The surface to be bound on YjbR, a protein from Kineococcus, mixes acidic side chains with small nonpolar patches, spread over helices and loops. The chemical problem is to cover the nonpolar parts while giving nearby charges something to replace the water they lose. The starting point is a 64-residue minibinder with two helices. Both the structures and the binding outcomes described here come from a prediction model, with no measurements behind them.

Target sequence: MCFAREGGRASVPGMATYDDVARIAAGLAEVGEGERRGGRAWAVAGQDFAWERPFTKADVKRFRAADPPVEAPAGPILAIACADLAEKDAVLAQGVPGVFDTQHFRGYPAYLVALERVSDEDLRTALQDGWAAKAPDRLLP

Starting binder sequence: MTEEEELFQEYLIAVRRGQELKREYDRRIRRGLHDERSRALARAMAIVRGIIFYLRYLRRAAAA

Here is the predicted structure of the unmutated complex.
Amino acid sequence: MCFAREGGRASVPGMATYDDVARIAAGLAEVGEGERRGGRAWAVAGQDFAWERPFTKADVKRFRAADPPVEAPAGPILAIACADLAEKDAVLAQGVPGVFDTQHFRGYPAYLVALERVSDEDLRTALQDGWAAKAPDRLLP
Amino acid sequence: MTEEEELFQEYLIAVRRGQELKREYDRRIRRGLHDERSRALARAMAIVRGIIFYLRYLRRAAAA
Repeated sequence: MCFAREGGRASVPGMATYDDVARIAAGLAEVGEGERRGGRAWAVAGQDFAWERPFTKADVKRFRAADPPVEAPAGPILAIACADLAEKDAVLAQGVPGVFDTQHFRGYPAYLVALERVSDEDLRTALQDGWAAKAPDRLLP
Repeated sequence: MTEEEELFQEYLIAVRRGQELKREYDRRIRRGLHDERSRALARAMAIVRGIIFYLRYLRRAAAA
């Protein structure tokens, strides 16, 4: 059971960028930066755990057509890998501001982060979790 | 070490333990072994998954 929380969270969103992602990811063991579908990607020991995932125009249209309609998150979008769908479901259930899923991503073991909405602390935690999901055993204590 | 750092280390320990259990369980299932040992592994995996979920919660609470 999550401890009750209201809009009194102390963390303030920092309007994160992909450069901020790179800085945080570089602090994790054996992280390399590469490319995935024309955008930046971050891998641990060759396994992608985070990558640029911007919305297409079609994605935005789907948000607007939803019932009820929802505003598409603005700004840069980051994908974070999970070990499996159970992990993804648990993360989404936490209700972290800026963390979300889409119909297109349903059934895929990754979730999305709106960098303009997520706090610095929650972005760091998301990157750590993605890294842990893909890290080989030798990097885990 | 900060509480947040300690919880991250505990989280990683739990993740590794879950992976170890899953590898042994998967090996047994591939061989068609659905015996008491395989069921015990499944129960241990479920317990470790619960610990991982709880540690996620604690880490996020500590970061706030």

Binder helix 1 lies against the target from Q128 to P141, while helix 2 reaches the D84 to V96 and E121 to D129 stretches. Every mutation is in the binder, and its contact partners are target residues. Each trial is built on, and compared with, the best design so far.

Trial 1 makes two mutations in helix 2: R to V at position 56 and R to M at position 59. R56 forms a salt bridge with target E87, while R59 pairs with D129 and hydrogen-bonds to Q128. Binding-wise, the variant is predicted to be severely impaired. It has no reliable placement on the target. Removing positive charge opposite acidic residues may be the cause, but the two effects cannot be separated.

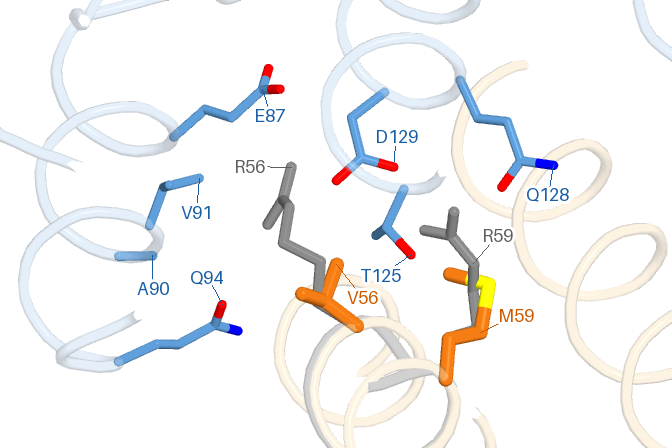
R to V at position 56 and R to M at position 59, overlaid on the earlier pose near target E87, Q128 and D129, with old side chains gray, new ones orange and target residues blue. Here and below, any dashes link polar atoms that lie close in one sampled model; only those that persist from model to model count as bonds in the text.

Trial 2 changes F to I at position 8 and R to A at position 23, both in helix 1. F8 rests against target Q128, and R23 pairs with D137. The pair is expected to weaken binding greatly. No dependable complex emerges, perhaps because a flat ring and a charge are lost together.

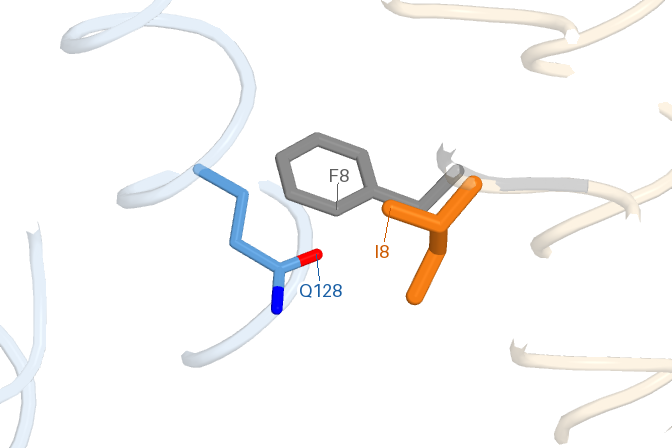
F to I at position 8, beside target Q128.

Trial 3 combines Y to R at position 11, Q to I at position 19 and R to F at position 56. Y11 lies against target D129, Q19 grazes A132, A135, D137 and L140, and R56 pairs with E87. When these go into the binder, predicted affinity falls steeply. The binding geometry is too uncertain to show which mutation is responsible.

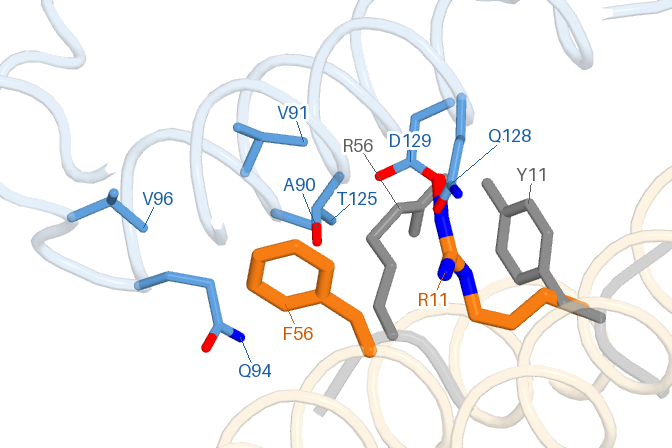
R to F at position 56 and Y to R at position 11, near target V91, Q94 and D129.

Trial 4 brings F to H at position 8, Q to W at position 19 and R to S at position 56. The old residues meet target Q128, the fringe of the D137 loop and E87, respectively. Modelled binding is badly impaired. Again no pose can be trusted, so contacts offer no explanation.

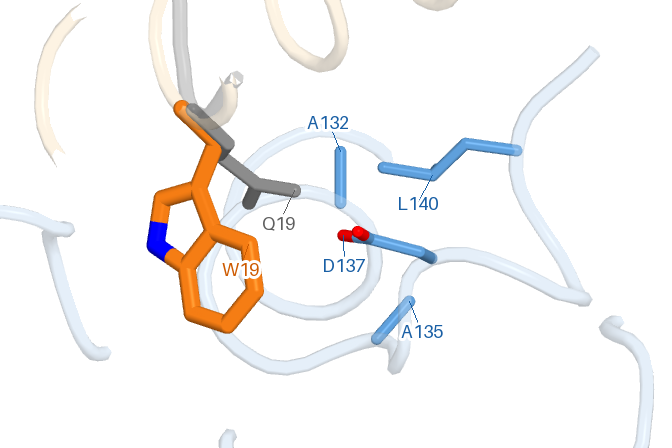
Q to W at position 19, overlaid on the earlier pose by target A132, A135, D137 and L140.

Trial 5 changes Q to R at position 9 and Y to Q at position 57. Q9 only brushes target P141, as Y57 does Q94. These mutations are expected to improve binding. Binder R9 now sits against P141, Q57 stays marginal, and binder L12 picks up A132. Fuller coverage of this nonpolar patch may help, though neither mutation is tested alone. Both carry forward.

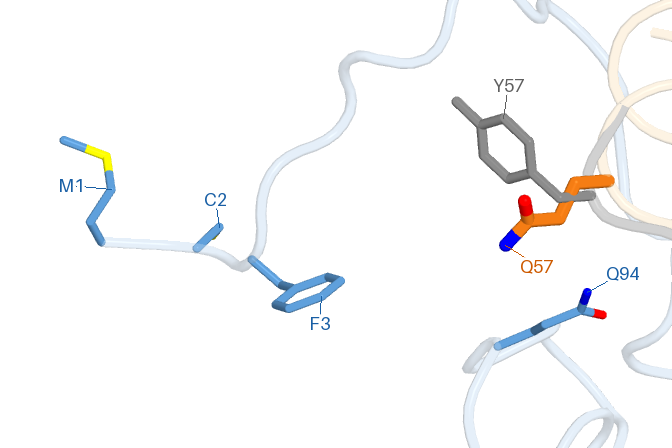
Y to Q at position 57, with target M1, C2, F3 and Q94.

Trial 6 makes F to V at position 53, R to N at position 60 and A to P at position 63. F53 covers target A86, E87 and A90; R60 touches V96 and pairs with D122; A63 skims E121. With these in place, computed affinity drops sharply. V53 hardly reaches the target, N60 trades its old partners for a hydrogen bond to T125, and P63 remains peripheral. Lost packing and charge pairing probably contribute, and proline may disturb the helix end.

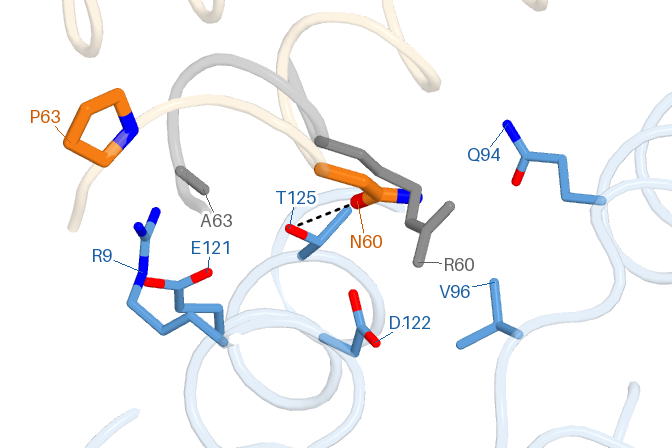
R to N at position 60 and A to P at position 63, near target V96, E121, D122 and T125.

Trial 7 is a single mutation, F to Y at position 8, where the ring now contacts target Q128 and W131. The variant's predicted binding is heavily impaired. Y8 keeps Q128 but loses W131, and binder L12 parts from A132 and L140. The added hydroxyl seems to fit poorly and unsettle the neighbouring packing.

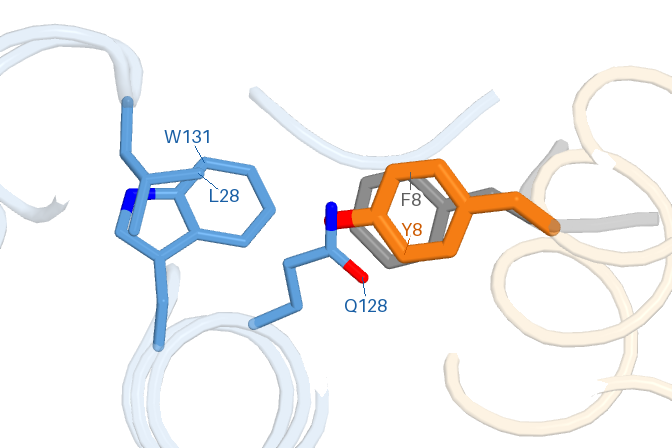
F to Y at position 8, with target L28, Q128 and W131.

Trial 8 changes R to Y at position 49, in helix 2. R49 pairs with target D84 and leans on A86. This mutation is expected to weaken binding. Y49 makes only glancing contact with D84. Binder R16 gains a hydrogen bond to the P141 backbone and R56 meets D129, but these apparently do not repay the missing salt bridge.

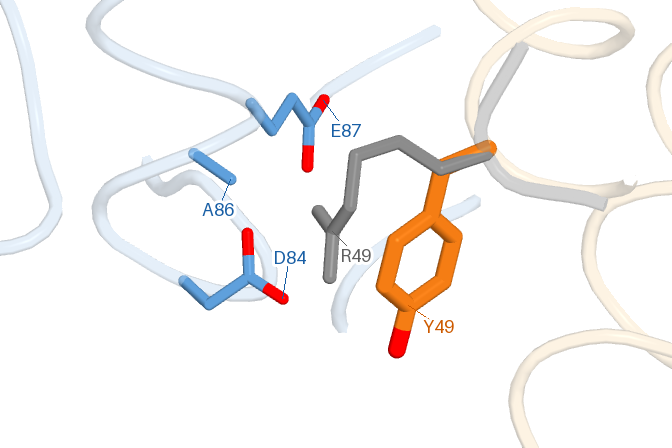
R to Y at position 49, facing target D84, A86 and E87.

Trial 9 combines E to R at position 6, K to R at position 22 and R to M at position 56. E6 and K22 have no stable partners; R56, in the current model, touches target V91 and pairs with D129. When these enter the binder, predicted affinity rises. M56 lies against E87, while R6 and R22 stay free. Binder Y11 gains A132 as L12 loses it, and R60 adds contact with T125 and a hydrogen bond to Q94. Position 56 evidently can do without a charge, though the gain cannot be assigned to one mutation. All three are kept.

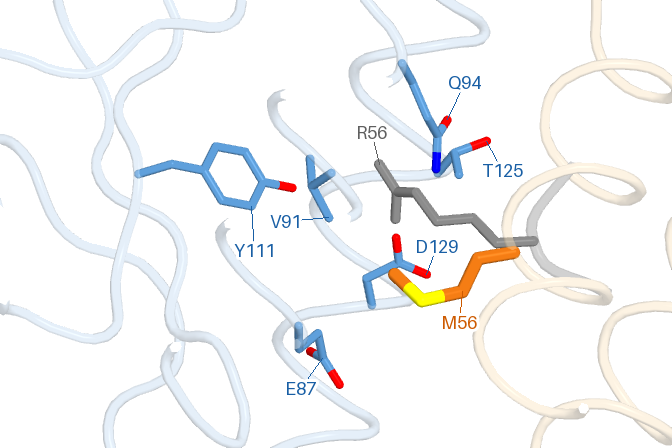
R to M at position 56, among target E87, V91, Q94 and D129.

Trial 10 makes F to L at position 8, R to K at position 49 and F to A at position 53. F8 contacts target Q128 and W131, R49 contacts D84 and A86, and F53 spans A86, E87 and A90. In the model, binding is greatly impaired. No convincing pose is found. Losing an aromatic ring from each helix is a plausible cause, leaving the effect of lysine unknown.

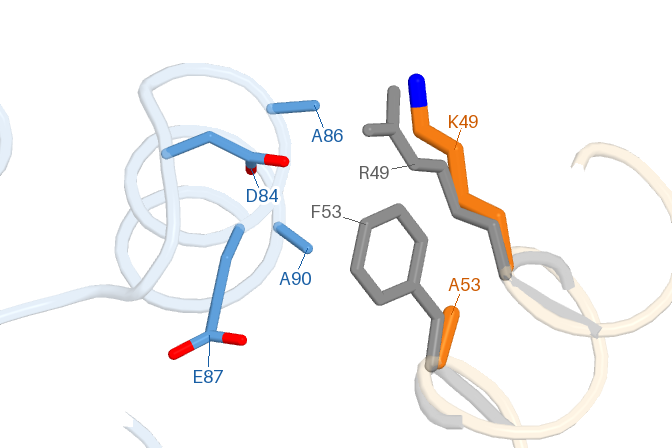
R to K at position 49 and F to A at position 53, overlaid on the earlier pose by target D84, A86, E87 and A90.

Trial 11 changes Q to R at position 19, which only skirts target A132, A135, D137 and L140. The mutation is expected to improve binding. R19 hydrogen-bonds to the backbone of A132, A133 and A135, pairs with D137 and lies along L140. Binder L12 regains A132, while R49 loses A86. A target helix ends here, and such ends expose carbonyl oxygens, which likely suit arginine's long reach and spread of hydrogen-bond donors. R19 carries forward.

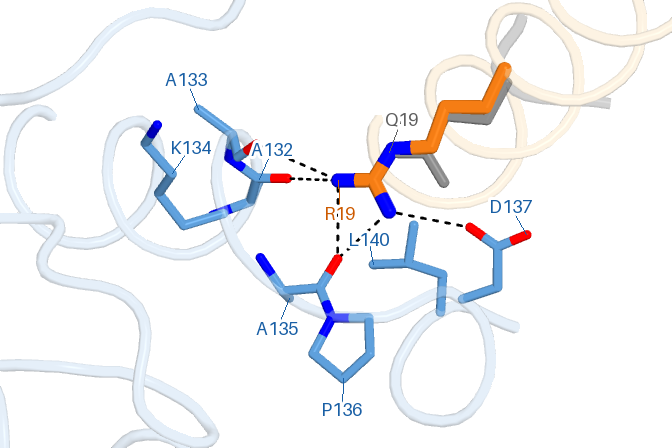
Q to R at position 19, with target A132, A133, A135, D137 and L140.

Trial 12 brings R to K at position 19, R to E at position 31 and F to S at position 53. R19 holds the target's helix end and D137, R31 has no lasting partner, and F53 covers A86, E87 and A90. With these substituted, computed affinity falls. K19 keeps A132, A133 and L140 but loses A135 and D137, E31 stays free, and S53 scarcely meets A90. Binder F8 leaves W131, and binder E20 comes near the like-charged D137. The cost is probably shared.

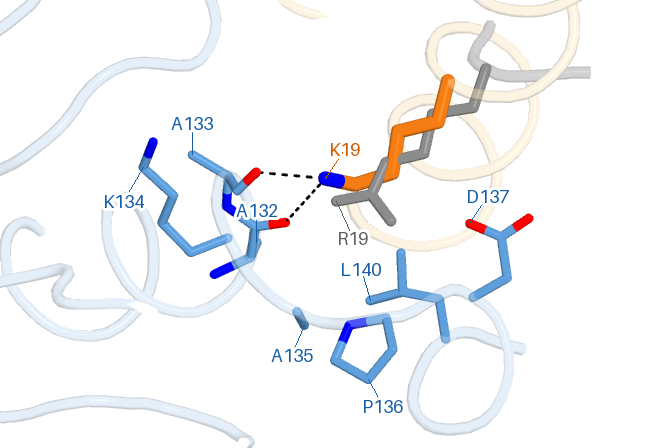
R to K at position 19, beside target A132, A133, A135, D137 and L140.

Trial 13 changes M to Y at position 56 and R to E at position 60. M56 touches target E87; R60 engages Q94 and V96 and pairs with D122. For binding, the prediction is a severely impaired variant. Y56 shifts to Q94 and D129, E60 puts negative charge beside D122, and binder F53 loses A86. Repulsion in place of a salt bridge is a likely factor, though tyrosine's bulk may contribute.

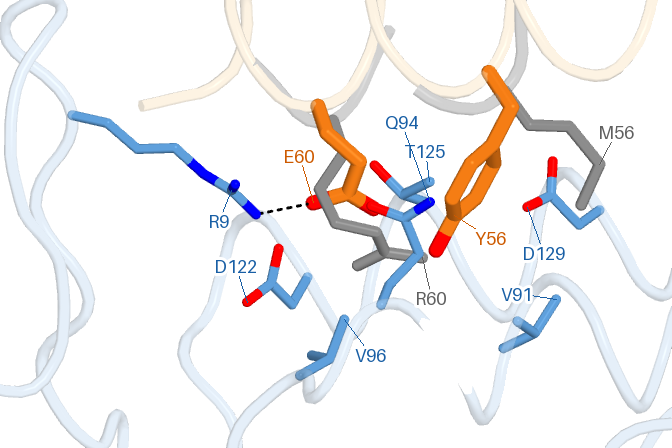
R to E at position 60 and M to Y at position 56, near target Q94, V96, D122 and D129.

Trial 14 makes L to W at position 12, which nestles among target W131, A132, L140 and P141. This is expected to weaken binding drastically. The model cannot place the binder with confidence, suggesting that the indole is too large for this site.

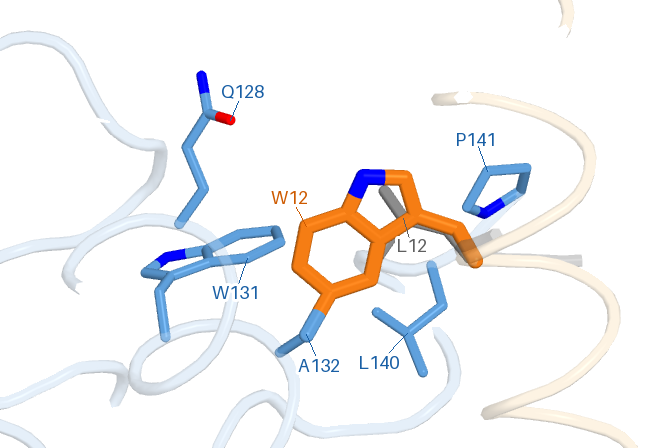
L to W at position 12, amid target W131, A132, L140 and P141.

Trial 15 changes L to V at position 12, against the same nonpolar cluster. When valine goes in, predicted affinity declines. V12 retains target L140 and P141 but misses W131 and A132, and binder R9 loses P141. Valine appears too short to fill a space that tryptophan would crowd.

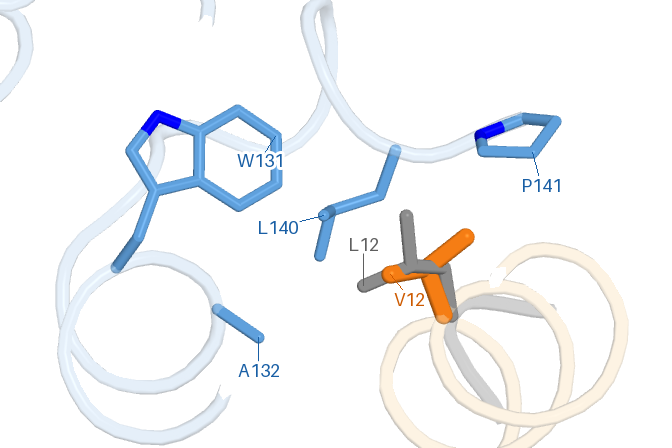
L to V at position 12, with target W131, A132, L140 and P141.

Trial 16 makes I to L at position 13, which rests on target P141. Binding-wise, the modelled variant is essentially unchanged. L13 keeps that contact, and binder R16 gains a hydrogen bond to the P141 backbone. Either isomer seems to serve at this edge, and I13 stays.

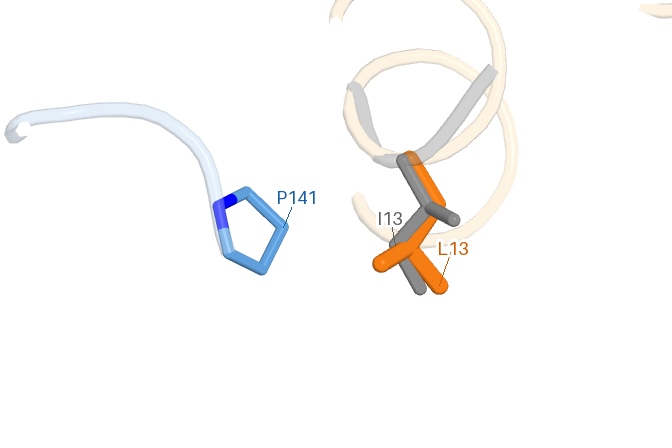
I to L at position 13, next to target P141.

Trial 17 changes F to M at position 53 and R to Y at position 59. F53 spans target A86, E87 and A90, while R59 bonds to Q128 and D129. The pair is expected to weaken binding substantially. M53 keeps only E87; Y59 touches T125 and hydrogen-bonds to D129. Binder F8 loses W131 and R60 loses V96. A flexible chain and a neutral hydroxyl may be poor substitutes for a broad ring and a charge.

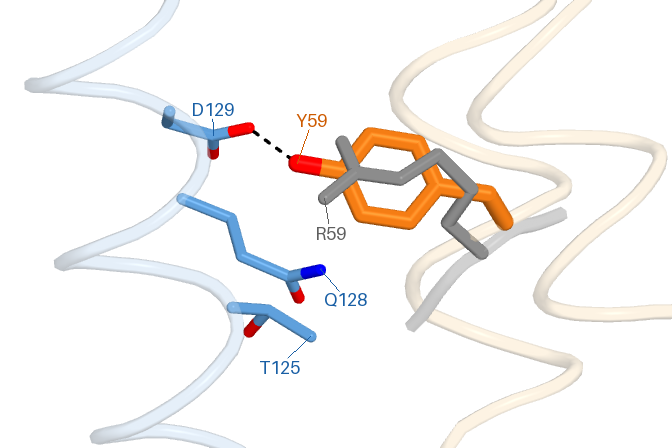
R to Y at position 59, near target T125, Q128 and D129.

Trial 18 combines R to K at position 19, R to F at position 23 and F to E at position 53. Both arginines pair with target D137, R19 also grips the helix end and L140, and F53 covers A86, E87 and A90. With these in the binder, computed affinity falls. K19 retains only A135 and D137, F23 finds no consistent partner, and E53 touches just A90. Thinner contacts on both helices probably account for the loss.

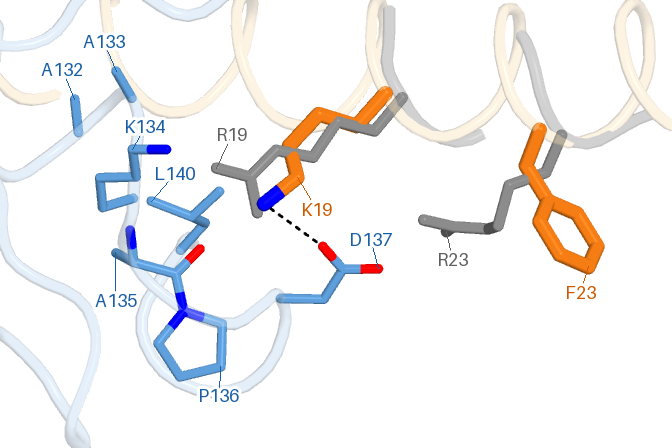
R to K at position 19 and R to F at position 23, by target A132, A135, D137 and L140.

The best design overall comes from trial 11 and carries the mutations of trials 5, 9 and 11: R6, R9, R19, R22, M56 and Q57. It is predicted to bind far better than the start, with a confidently modelled interface.

Final binder sequence: MTEEERLFREYLIAVRRGRELRREYDRRIRRGLHDERSRALARAMAIVRGIIFYLMQLRRAAAA

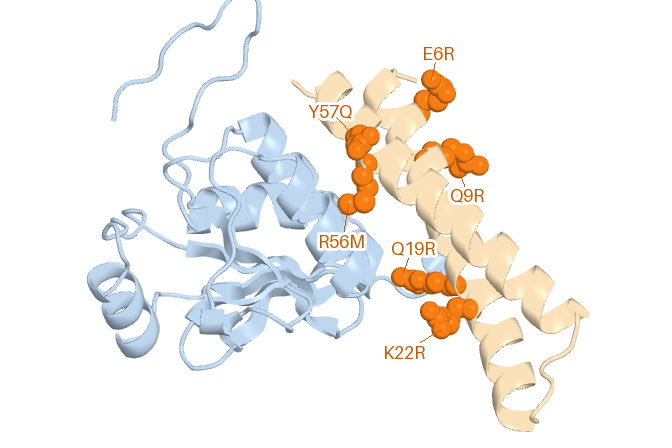
The final complex, with the target pale blue, the binder pale orange and the side chains that differ from the start as orange spheres.

Against this target, the predictions favor closely fitted nonpolar side chains flanked by arginines. On binder helix 1, they favor phenylalanine at position 8 against target Q128 and W131, leucine at 12 in the W131, A132, L140 and P141 cluster, and isoleucine or leucine at 13. Arginine at 19, joining the exposed target backbone to D137, is the only gain traced to a single mutation. On helix 2, arginine at 49 suits target D84. Evidence from combined mutations also supports phenylalanine at 53 over A86 to A90, methionine at 56, and arginines at 23, 59 and 60 opposite D137, D129 and D122. The models argue against a hydroxyl on the ring at 8, tryptophan or valine at 12, giving up the ring at 53, and neutral or acidic replacements for the arginines that hold the final salt bridges.